Fitting an antibody to an SCP2 domain from Triparma laevis

The surface we are looking at is made of short strands, the loops that adjoin them, and one side of a nearby helix. It is polar, with acidic and basic side chains among serines and threonines. It belongs to our target, an SCP2 domain-containing protein from Triparma laevis, and an antibody Fv covers it. Every structure and binding outcome here is a prediction from a modelled interface, and none is measured.

The target sequence, possibly a single domain of the protein, is: MAQQLTTEEIFQHIEETVKSTPGLKKKFPGILVLKVSDSESSLTIDVPKLTTSRTPHPKPNLTITLSSSILLKIFNGTLKPQAAFMKKLIKIEGRLGLAMKFQGIVGEVRKRLKSRL

The starting antibody is: VH: DVQLQESGPSLVKPSQTLSLTCSVTGDSITSGPWSWIRKFPGNRLEYMGFVAIDGNSNYNPSLKSRISITRDTSKNQYYLDLNSVTTEDTATYYCANLPRDYWGQGTLVTVSA VL: DIVLTQSPATLSVTPGNSVSLSCRASQSINRGLHWYQQKSHESPRLLIKYASERASGIPSRFSGSGSGTDFTLSINSVETEDFGMYFCQQGYGNLRTFGGGTKLEIK

The two are predicted to dock like this:
Amino acid sequence: MAQQLTTEEIFQHIEETVKSTPGLKKKFPGILVLKVSDSESSLTIDVPKLTTSRTPHPKPNLTITLSSSILLKIFNGTLKPQAAFMKKLIKIEGRLGLAMKFQGIVGEVRKRLKSRL
Amino acid sequence: DVQLQESGPSLVKPSQTLSLTCSVTGDSITSGPWSWIRKFPGNRLEYMGFVAIDGNSNYNPSLKSRISITRDTSKNQYYLDLNSVTTEDTATYYCANLPRDYWGQGTLVTVSA
Amino acid sequence: DIVLTQSPATLSVTPGNSVSLSCRASQSINRGLHWYQQKSHESPRLLIKYASERASGIPSRFSGSGSGTDFTLSINSVETEDFGMYFCQQGYGNLRTFGGGTKLEIK
Repeated sequence: MAQQLTTEEIFQHIEETVKSTPGLKKKFPGILVLKVSDSESSLTIDVPKLTTSRTPHPKPNLTITLSSSILLKIFNGTLKPQAAFMKKLIKIEGRLGLAMKFQGIVGEVRKRLKSRL
Repeated sequence: DVQLQESGPSLVKPSQTLSLTCSVTGDSITSGPWSWIRKFPGNRLEYMGFVAIDGNSNYNPSLKSRISITRDTSKNQYYLDLNSVTTEDTATYYCANLPRDYWGQGTLVTVSA
Repeated sequence: DIVLTQSPATLSVTPGNSVSLSCRASQSINRGLHWYQQKSHESPRLLIKYASERASGIPSRFSGSGSGTDFTLSINSVETEDFGMYFCQQGYGNLRTFGGGTKLEIK
């Protein structure tokens, strides 16, 4: 069957990418929290430290809230983050300058996903 | 700085509905998921369900026909309703935000004639 | 439905000795396993998250290991304040579940 990635699998790929990609520090210099609006799942991405946590950071620089389906579409490449924002499919709180750089994280994760195939 | 507090009756008769309130202070009810967990007299924990950020709820399949978890954003509260209780529903009930490890103090509810 | 099986149900130990508690999942949950402590008349307290990461403020005598289906909580040099219930919990699936618990008691 065609494989749809679960939220947990997407988060694991993000975690591996952050750990293995020091260059992300220049692409996204801040702390991002992803909140999944239809589940209990969240992911803190502390890019300056190249670490992640499943506990939402209390004072992130940017919070992005999105459904599990929109999360999948962004990370499988069928929906660009900028288009998701314009269609109001994601909620953004915090530093808007960092929001412009979210594509940098998405791009590195997608590059790693493609190399698995 | 975030506090959760359960309130409601400590005694409920069989066949009635158990209704509990969790009051949340120090954070918005819409900023995260909120759950109910119960501990039975034999020290077994059961995850009952949660209300998500989007306002939709998900329930333990064993309770799905009897449980409702809802929230009121204007009061910054969320609720447990458990219908048709029996003595087997006697437990200490906790409200919680598990991703952040926030728990209420727990409230003992006894189901007895 | 992910079932967590904890063993032993009760573990008697003399303070100062070390113990290991087991949690087995019915399917792989990768590292999505957490450990909680609950003392009498208290709410549960997170000890270990994501199999091996100590929660903030948890003493270094607590450590966790494992991935997939088999997980262990280790307590080195048990102190009298450590007696109580220990629960594993998975947050891998859509709905969280708890193990049946291990009671740690004084020998």

Numbering runs sequentially along each chain, and antibody residues are marked heavy or light. At the outset, heavy CDR-H2 lies along the target's Ser37 to Glu40, CDR-H3 rests on its Pro56, and the light chain reaches its Glu8 and Arg54. Each variant is built on, and compared with, the best design so far, which we call the template.

We begin with heavy phenylalanine 50 to tyrosine, together with heavy proline 99 to arginine. The phenylalanine, in CDR-H2, lies against the target's Ser39 and Glu40. The proline, in CDR-H3, touches target Pro56 and hydrogen bonds to Thr55 through its backbone. What happens to predicted binding is that it drops sharply, so the template stands. No reliable pose emerges. An added hydroxyl might crowd the site, or losing proline might loosen the loop, but we cannot separate the two.

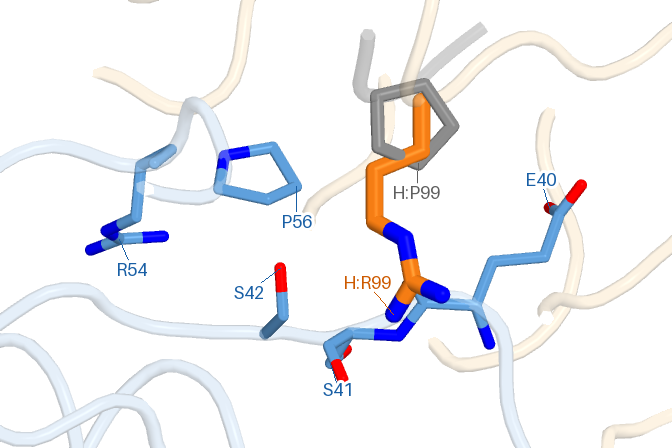
Heavy proline 99 to arginine near target Glu40, Arg54 and Pro56, with the old side chain gray, the new one orange and target residues blue. In every panel, a dashed line is a polar contact in that particular model; a bond that most other predictions lack is treated as absent in the text.

Next is heavy serine 35 to arginine, in CDR-H1, where the serine only grazes the target's Glu40. This variant is predicted to bind the target far worse, and we leave it. The complex has no dependable pose. Arginine near glutamate looks attractive on paper, but there is likely no room for so long a side chain.

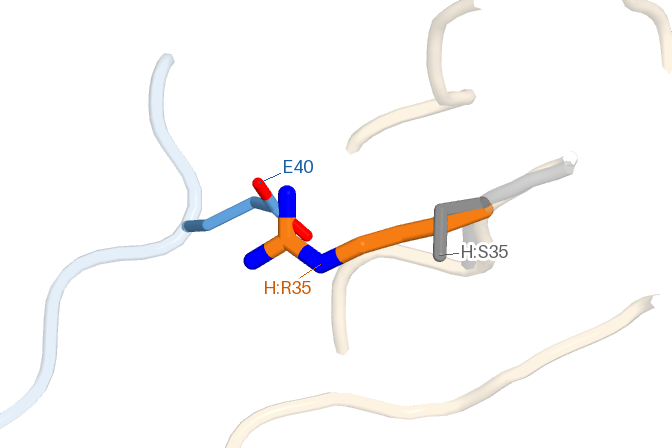
Heavy serine 35 to arginine beside target Glu40, with the variant laid onto the earlier design's pose.

On the light chain, consider tyrosine 50 to threonine. This CDR-L2 tyrosine leans on the target's Arg54 and hydrogen bonds to it. Put simply, the mutation is predicted to make the antibody stick more tightly, and it enters the template. Threonine hardly reaches Arg54, so the contacts do not explain the gain. Perhaps the bulky ring hinders the seating of the rest of the interface.

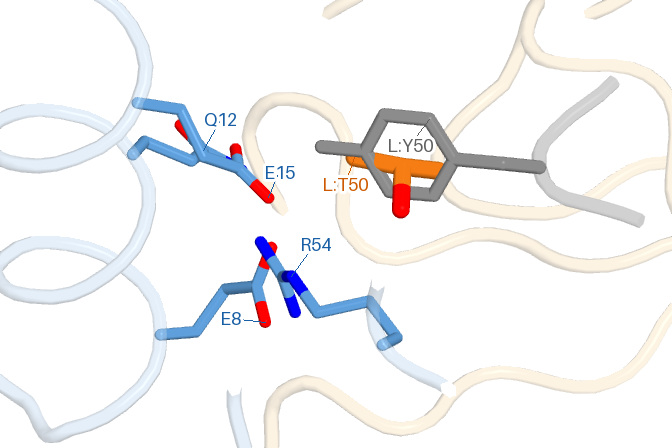
Light tyrosine 50 to threonine, with target Glu8, Gln12, Glu15 and Arg54.

At the same spot, we take light threonine 50, with its faint contact to target Arg54, to serine. Versus the template, serine is predicted to bind about equally well, and threonine stays. Serine also just brushes Arg54, which suggests that smallness matters here and the methyl group adds little.

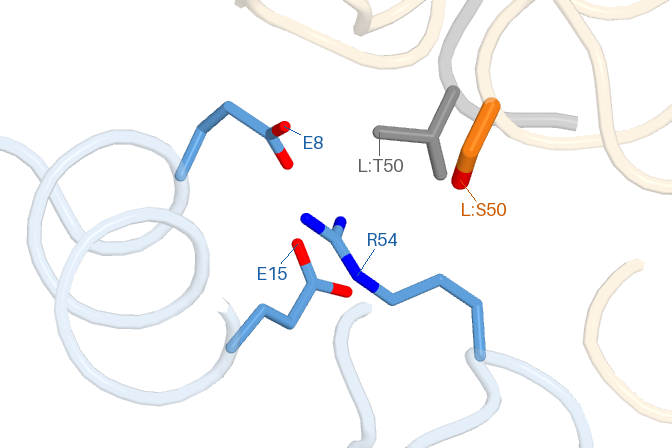
Light threonine 50 to serine, with target Glu8, Glu15 and Arg54.

Now we pair heavy phenylalanine 50 to leucine with light arginine 31 to serine. The ring sits on the target's Ser39 and Glu40, while the arginine, in CDR-L1, forms a salt bridge with its Glu15. Introduced together, these mutations give a predicted affinity that is badly compromised, and neither is kept. The model finds no convincing pose. Losing the flat ring, the charge pair, or both could be responsible.

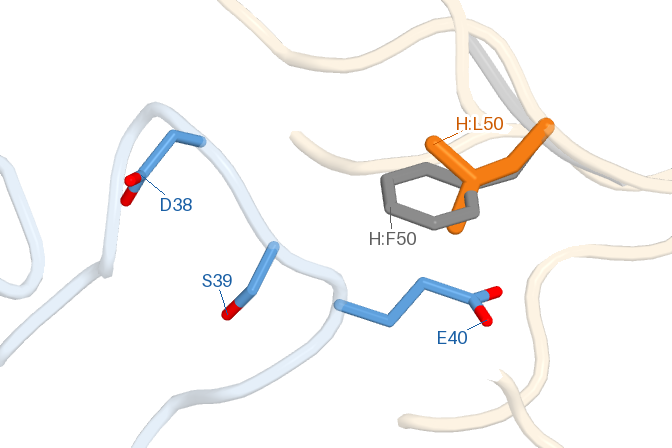
Heavy phenylalanine 50 to leucine near target Asp38, Ser39 and Glu40, with the variant laid onto the earlier design's pose.

Heavy aspartate 54 to asparagine changes a CDR-H2 residue that touches the target's Ser37 and Asp38 and hydrogen bonds to Ser37, backbone to backbone. Predicted binding stays put, and so does the template. Asparagine makes the same contacts. Removing a negative charge beside Asp38 might seem useful, but backbone and shape apparently count for more here.

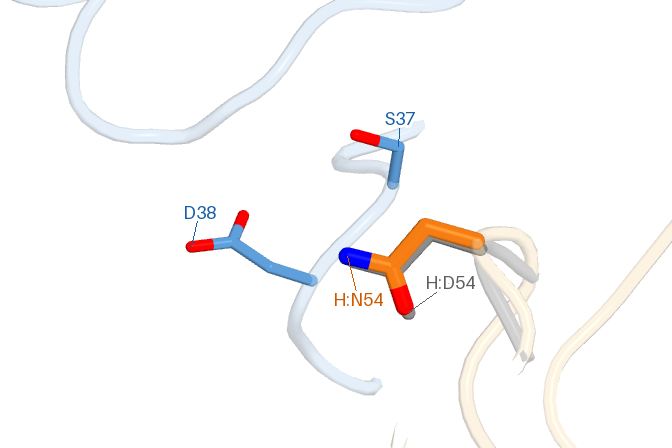
Heavy aspartate 54 to asparagine, with target Ser37 and Asp38.

In CDR-H1, we change heavy glycine 32 to glutamate. The glycine has no lasting contact with the target. This variant is predicted to bind the target better, and it becomes the template. The glutamate forms a salt bridge with the target's Lys35. That lysine also lies close to heavy Arg100, so the new negative charge may ease the repulsion between them as well.

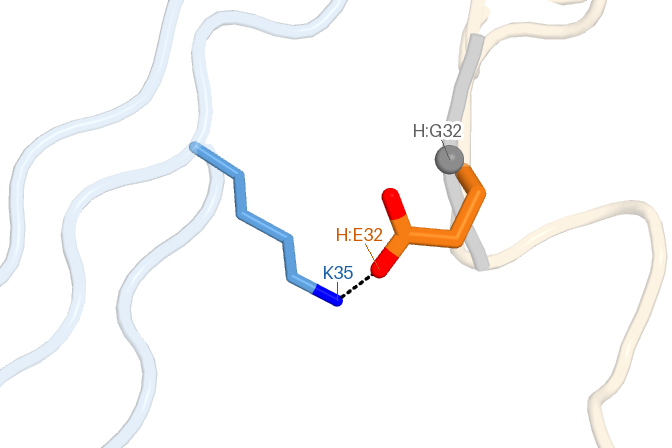
Heavy glycine 32 to glutamate, with target Lys35.

One residue along is heavy proline 33 to asparagine, where the proline rests against the target's Glu40. Put simply, the antibody is predicted to stick far less tightly, and proline stays. Asparagine still touches Glu40 and even adds a hydrogen bond to the backbone of target Ser39, so the contacts alone do not account for the loss. Proline's rigid ring may hold the loop in shape.

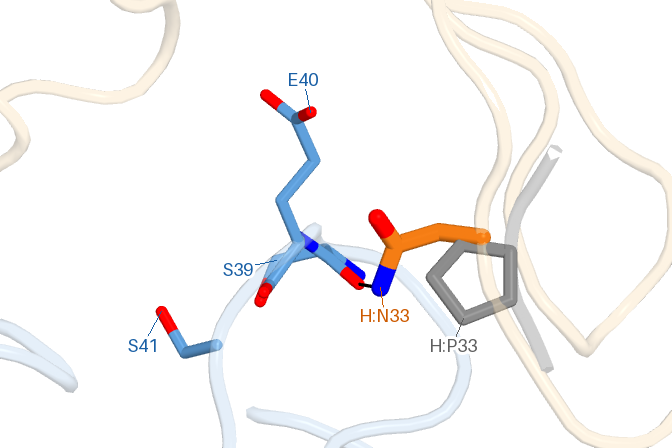
Heavy proline 33 to asparagine, with target Ser39, Glu40 and Ser41.

Back in CDR-H2, we have heavy isoleucine 53 to glutamine. The isoleucine nestles against the target's Lys35, Ser37 and Thr65, and its backbone hydrogen bonds to that of Ser37. Versus the template, glutamine is predicted to bind worse, and it is dropped. The Ser37 contacts survive, but those with Lys35 and Thr65 disappear. A flexible polar side chain seems poorly suited to covering the nonpolar parts of those residues.

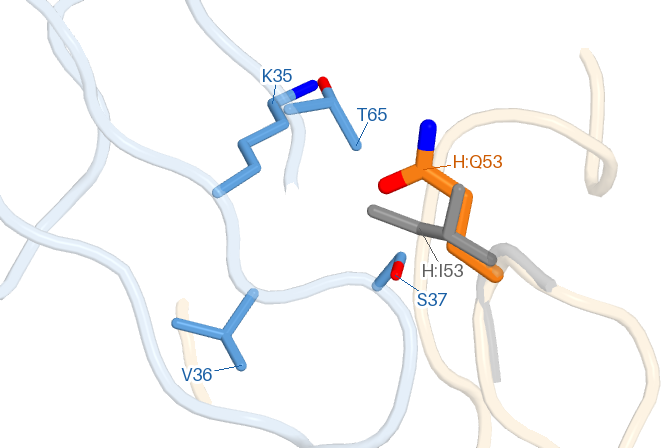
Heavy isoleucine 53 to glutamine, with target Lys35, Val36, Ser37 and Thr65.

From the same template, with the same contacts to Lys35, Ser37 and Thr65, comes heavy isoleucine 53 to valine. Introduced into the antibody, valine gives a lower predicted affinity, so isoleucine remains. Like glutamine, it holds Ser37 and loses Lys35 and Thr65. Valine is one carbon shorter than isoleucine, so the position appears to need reach as well as hydrophobicity.

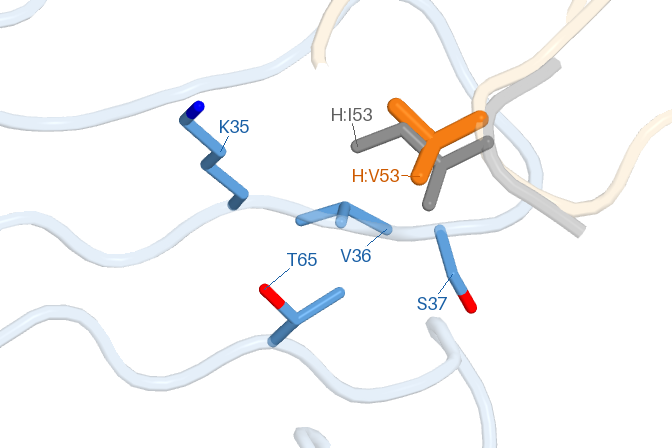
Heavy isoleucine 53 to valine, with target Lys35, Val36, Ser37 and Thr65.

Over in CDR-L1, light asparagine 30 to lysine replaces a residue that skims Gln12 on the target's helix. Predicted binding holds roughly level, and the template is unchanged. Lysine lies more fully against Gln12, but the extra contact may only offset the cost of restraining a long side chain.

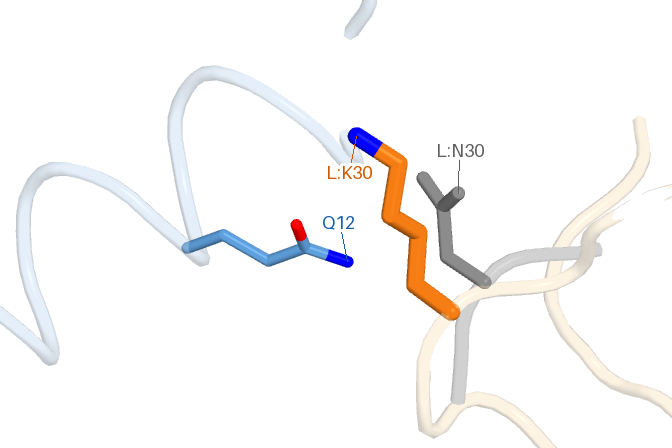
Light asparagine 30 to lysine, with target Gln12.

We then combine heavy asparagine 56 to glycine with heavy asparagine 58 to tyrosine, both in CDR-H2. The former makes no consistent target contact, and the latter grazes the target's Asp38. This variant is expected to bind about equally, and it is not adopted. Glycine stays clear of the target, while tyrosine settles on Asp38 and hydrogen bonds to its backbone. Either that contact is worth little, or the glycine cancels its benefit.

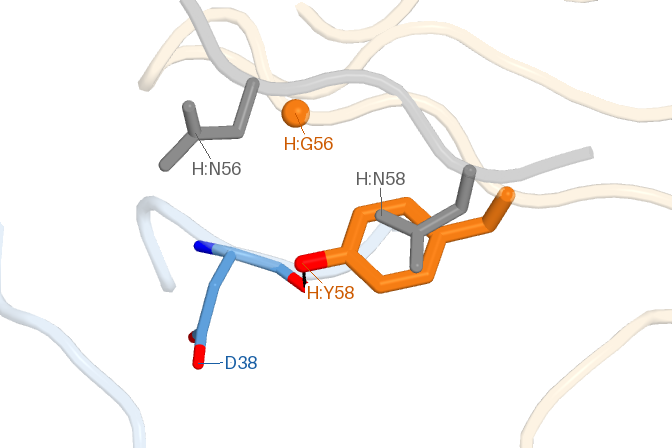
Heavy asparagine 58 to tyrosine and heavy asparagine 56 to glycine, with target Asp38.

Heavy phenylalanine 50 to proline returns us to the ring lying on the target's Ser39 and Glu40, this time as a lone mutation. Put simply, the antibody is expected to stick much less tightly, and phenylalanine stays. No trustworthy pose appears. Proline removes the ring and may distort the backbone too. Every variant altering this position fares badly, which suggests a close fit, although the tyrosine and leucine each come with another mutation.

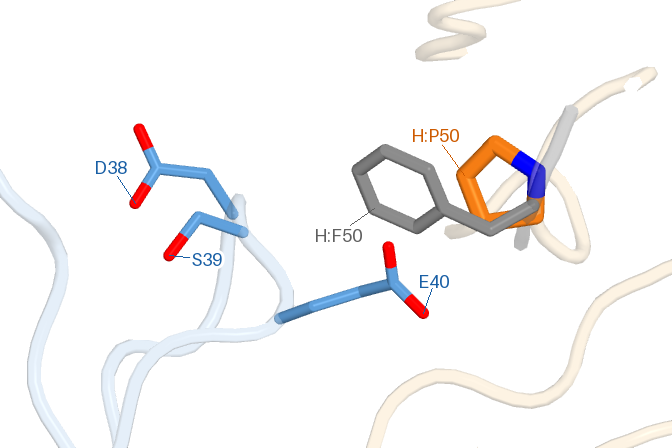
Heavy phenylalanine 50 to proline near target Asp38, Ser39 and Glu40, with the variant laid onto the earlier design's pose.

Now heavy asparagine 58 to tyrosine is paired with light glycine 32 to asparagine. The heavy asparagine grazes the target's Asp38, and the glycine, in CDR-L1, has no regular partner on the target. Versus the template, this variant is predicted to bind better, and both mutations go forward. Light Asn32 sits against the target's Glu8 and hydrogen bonds to it, while the tyrosine here only brushes Asp38. An amide donating to a carboxylate is a plausible source of the gain, but neither mutation is tested alone.

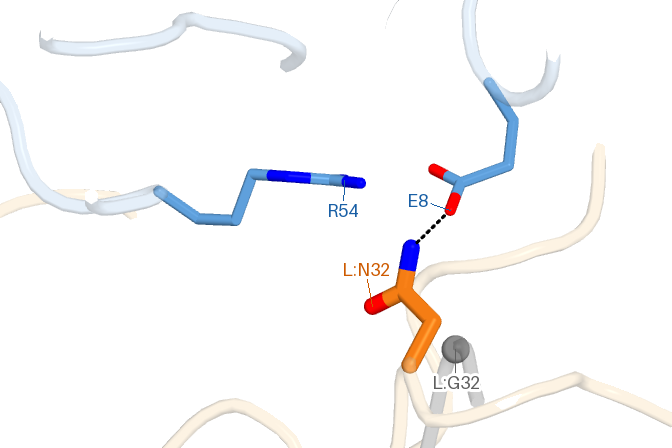
Light glycine 32 to asparagine, with target Glu8 and Arg54.

In CDR-H3, we take heavy arginine 100 to leucine. The arginine rests on the target's Pro56, with its positive charge near that of target Lys35. Introduced into the antibody, leucine gives a severely weakened predicted affinity, and arginine is retained. There is no credible pose to inspect. Whatever repulsion the arginine suffers, its fit against Pro56 or its support of the loop probably outweighs it.

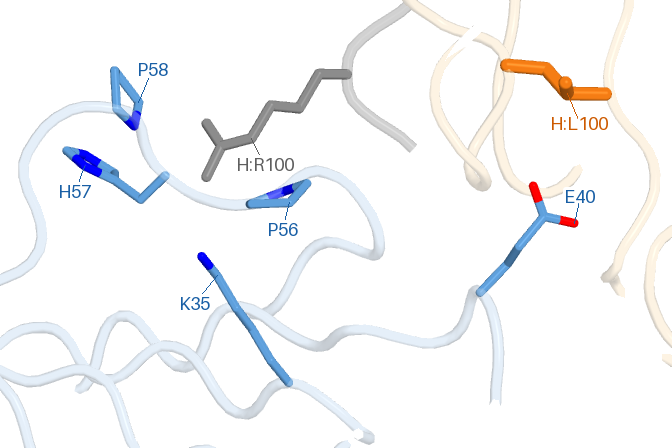
Heavy arginine 100 to leucine near target Lys35, Glu40 and Pro56, with the variant laid onto the earlier design's pose.

Heavy serine 31 to valine alters a CDR-H1 residue whose backbone hydrogen bonds to the target's Lys35. Predicted binding barely moves, and we keep the serine. Valine makes the same bond, presumably because it does not depend on the side chain.

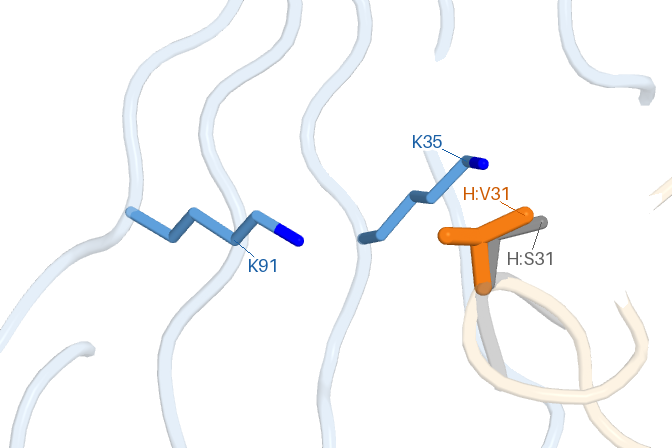
Heavy serine 31 to valine, with target Lys35 and Lys91.

The best design overall carries light tyrosine 50 to threonine, heavy glycine 32 to glutamate, heavy asparagine 58 to tyrosine and light glycine 32 to asparagine. It is predicted to bind far better than the starting antibody, and its interface is modelled with confidence.

Its sequence is: VH: DVQLQESGPSLVKPSQTLSLTCSVTGDSITSEPWSWIRKFPGNRLEYMGFVAIDGNSYYNPSLKSRISITRDTSKNQYYLDLNSVTTEDTATYYCANLPRDYWGQGTLVTVSA VL: DIVLTQSPATLSVTPGNSVSLSCRASQSINRNLHWYQQKSHESPRLLIKTASERASGIPSRFSGSGSGTDFTLSINSVETEDFGMYFCQQGYGNLRTFGGGTKLEIK

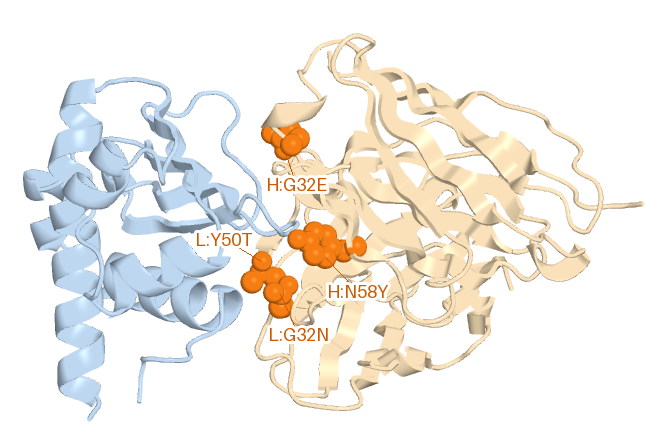
The whole final complex, with the target pale blue, the antibody pale orange and side chains that differ from the start as orange spheres.

So what does this target want? Around its Glu40, the predictions favor keeping heavy Pro33 and Phe50 for packing, in an arrangement where heavy Tyr47 supplies a hydrogen bond and light Arg96 a salt bridge. At its Lys35, they favor an acidic partner at heavy 32 and the hydrophobic reach of isoleucine at heavy 53, which also covers Thr65 and bonds to the backbone of Ser37. Against its Pro56, they favor retaining heavy Arg100, alongside heavy Pro99.

On the light chain, the predictions favor a small residue at position 50, facing target Arg54. They also favor asparagine at light 32, facing target Glu8, though only as tested with tyrosine at heavy 58. Heavy 31, heavy 54 and light 30 tolerate the substitutions tried. What the predictions warn against is forcing a long side chain into heavy 35, shortening heavy 53 or making it polar, and giving up heavy Pro33, Phe50 or Arg100, even for an extra hydrogen bond or a tidier pattern of charges.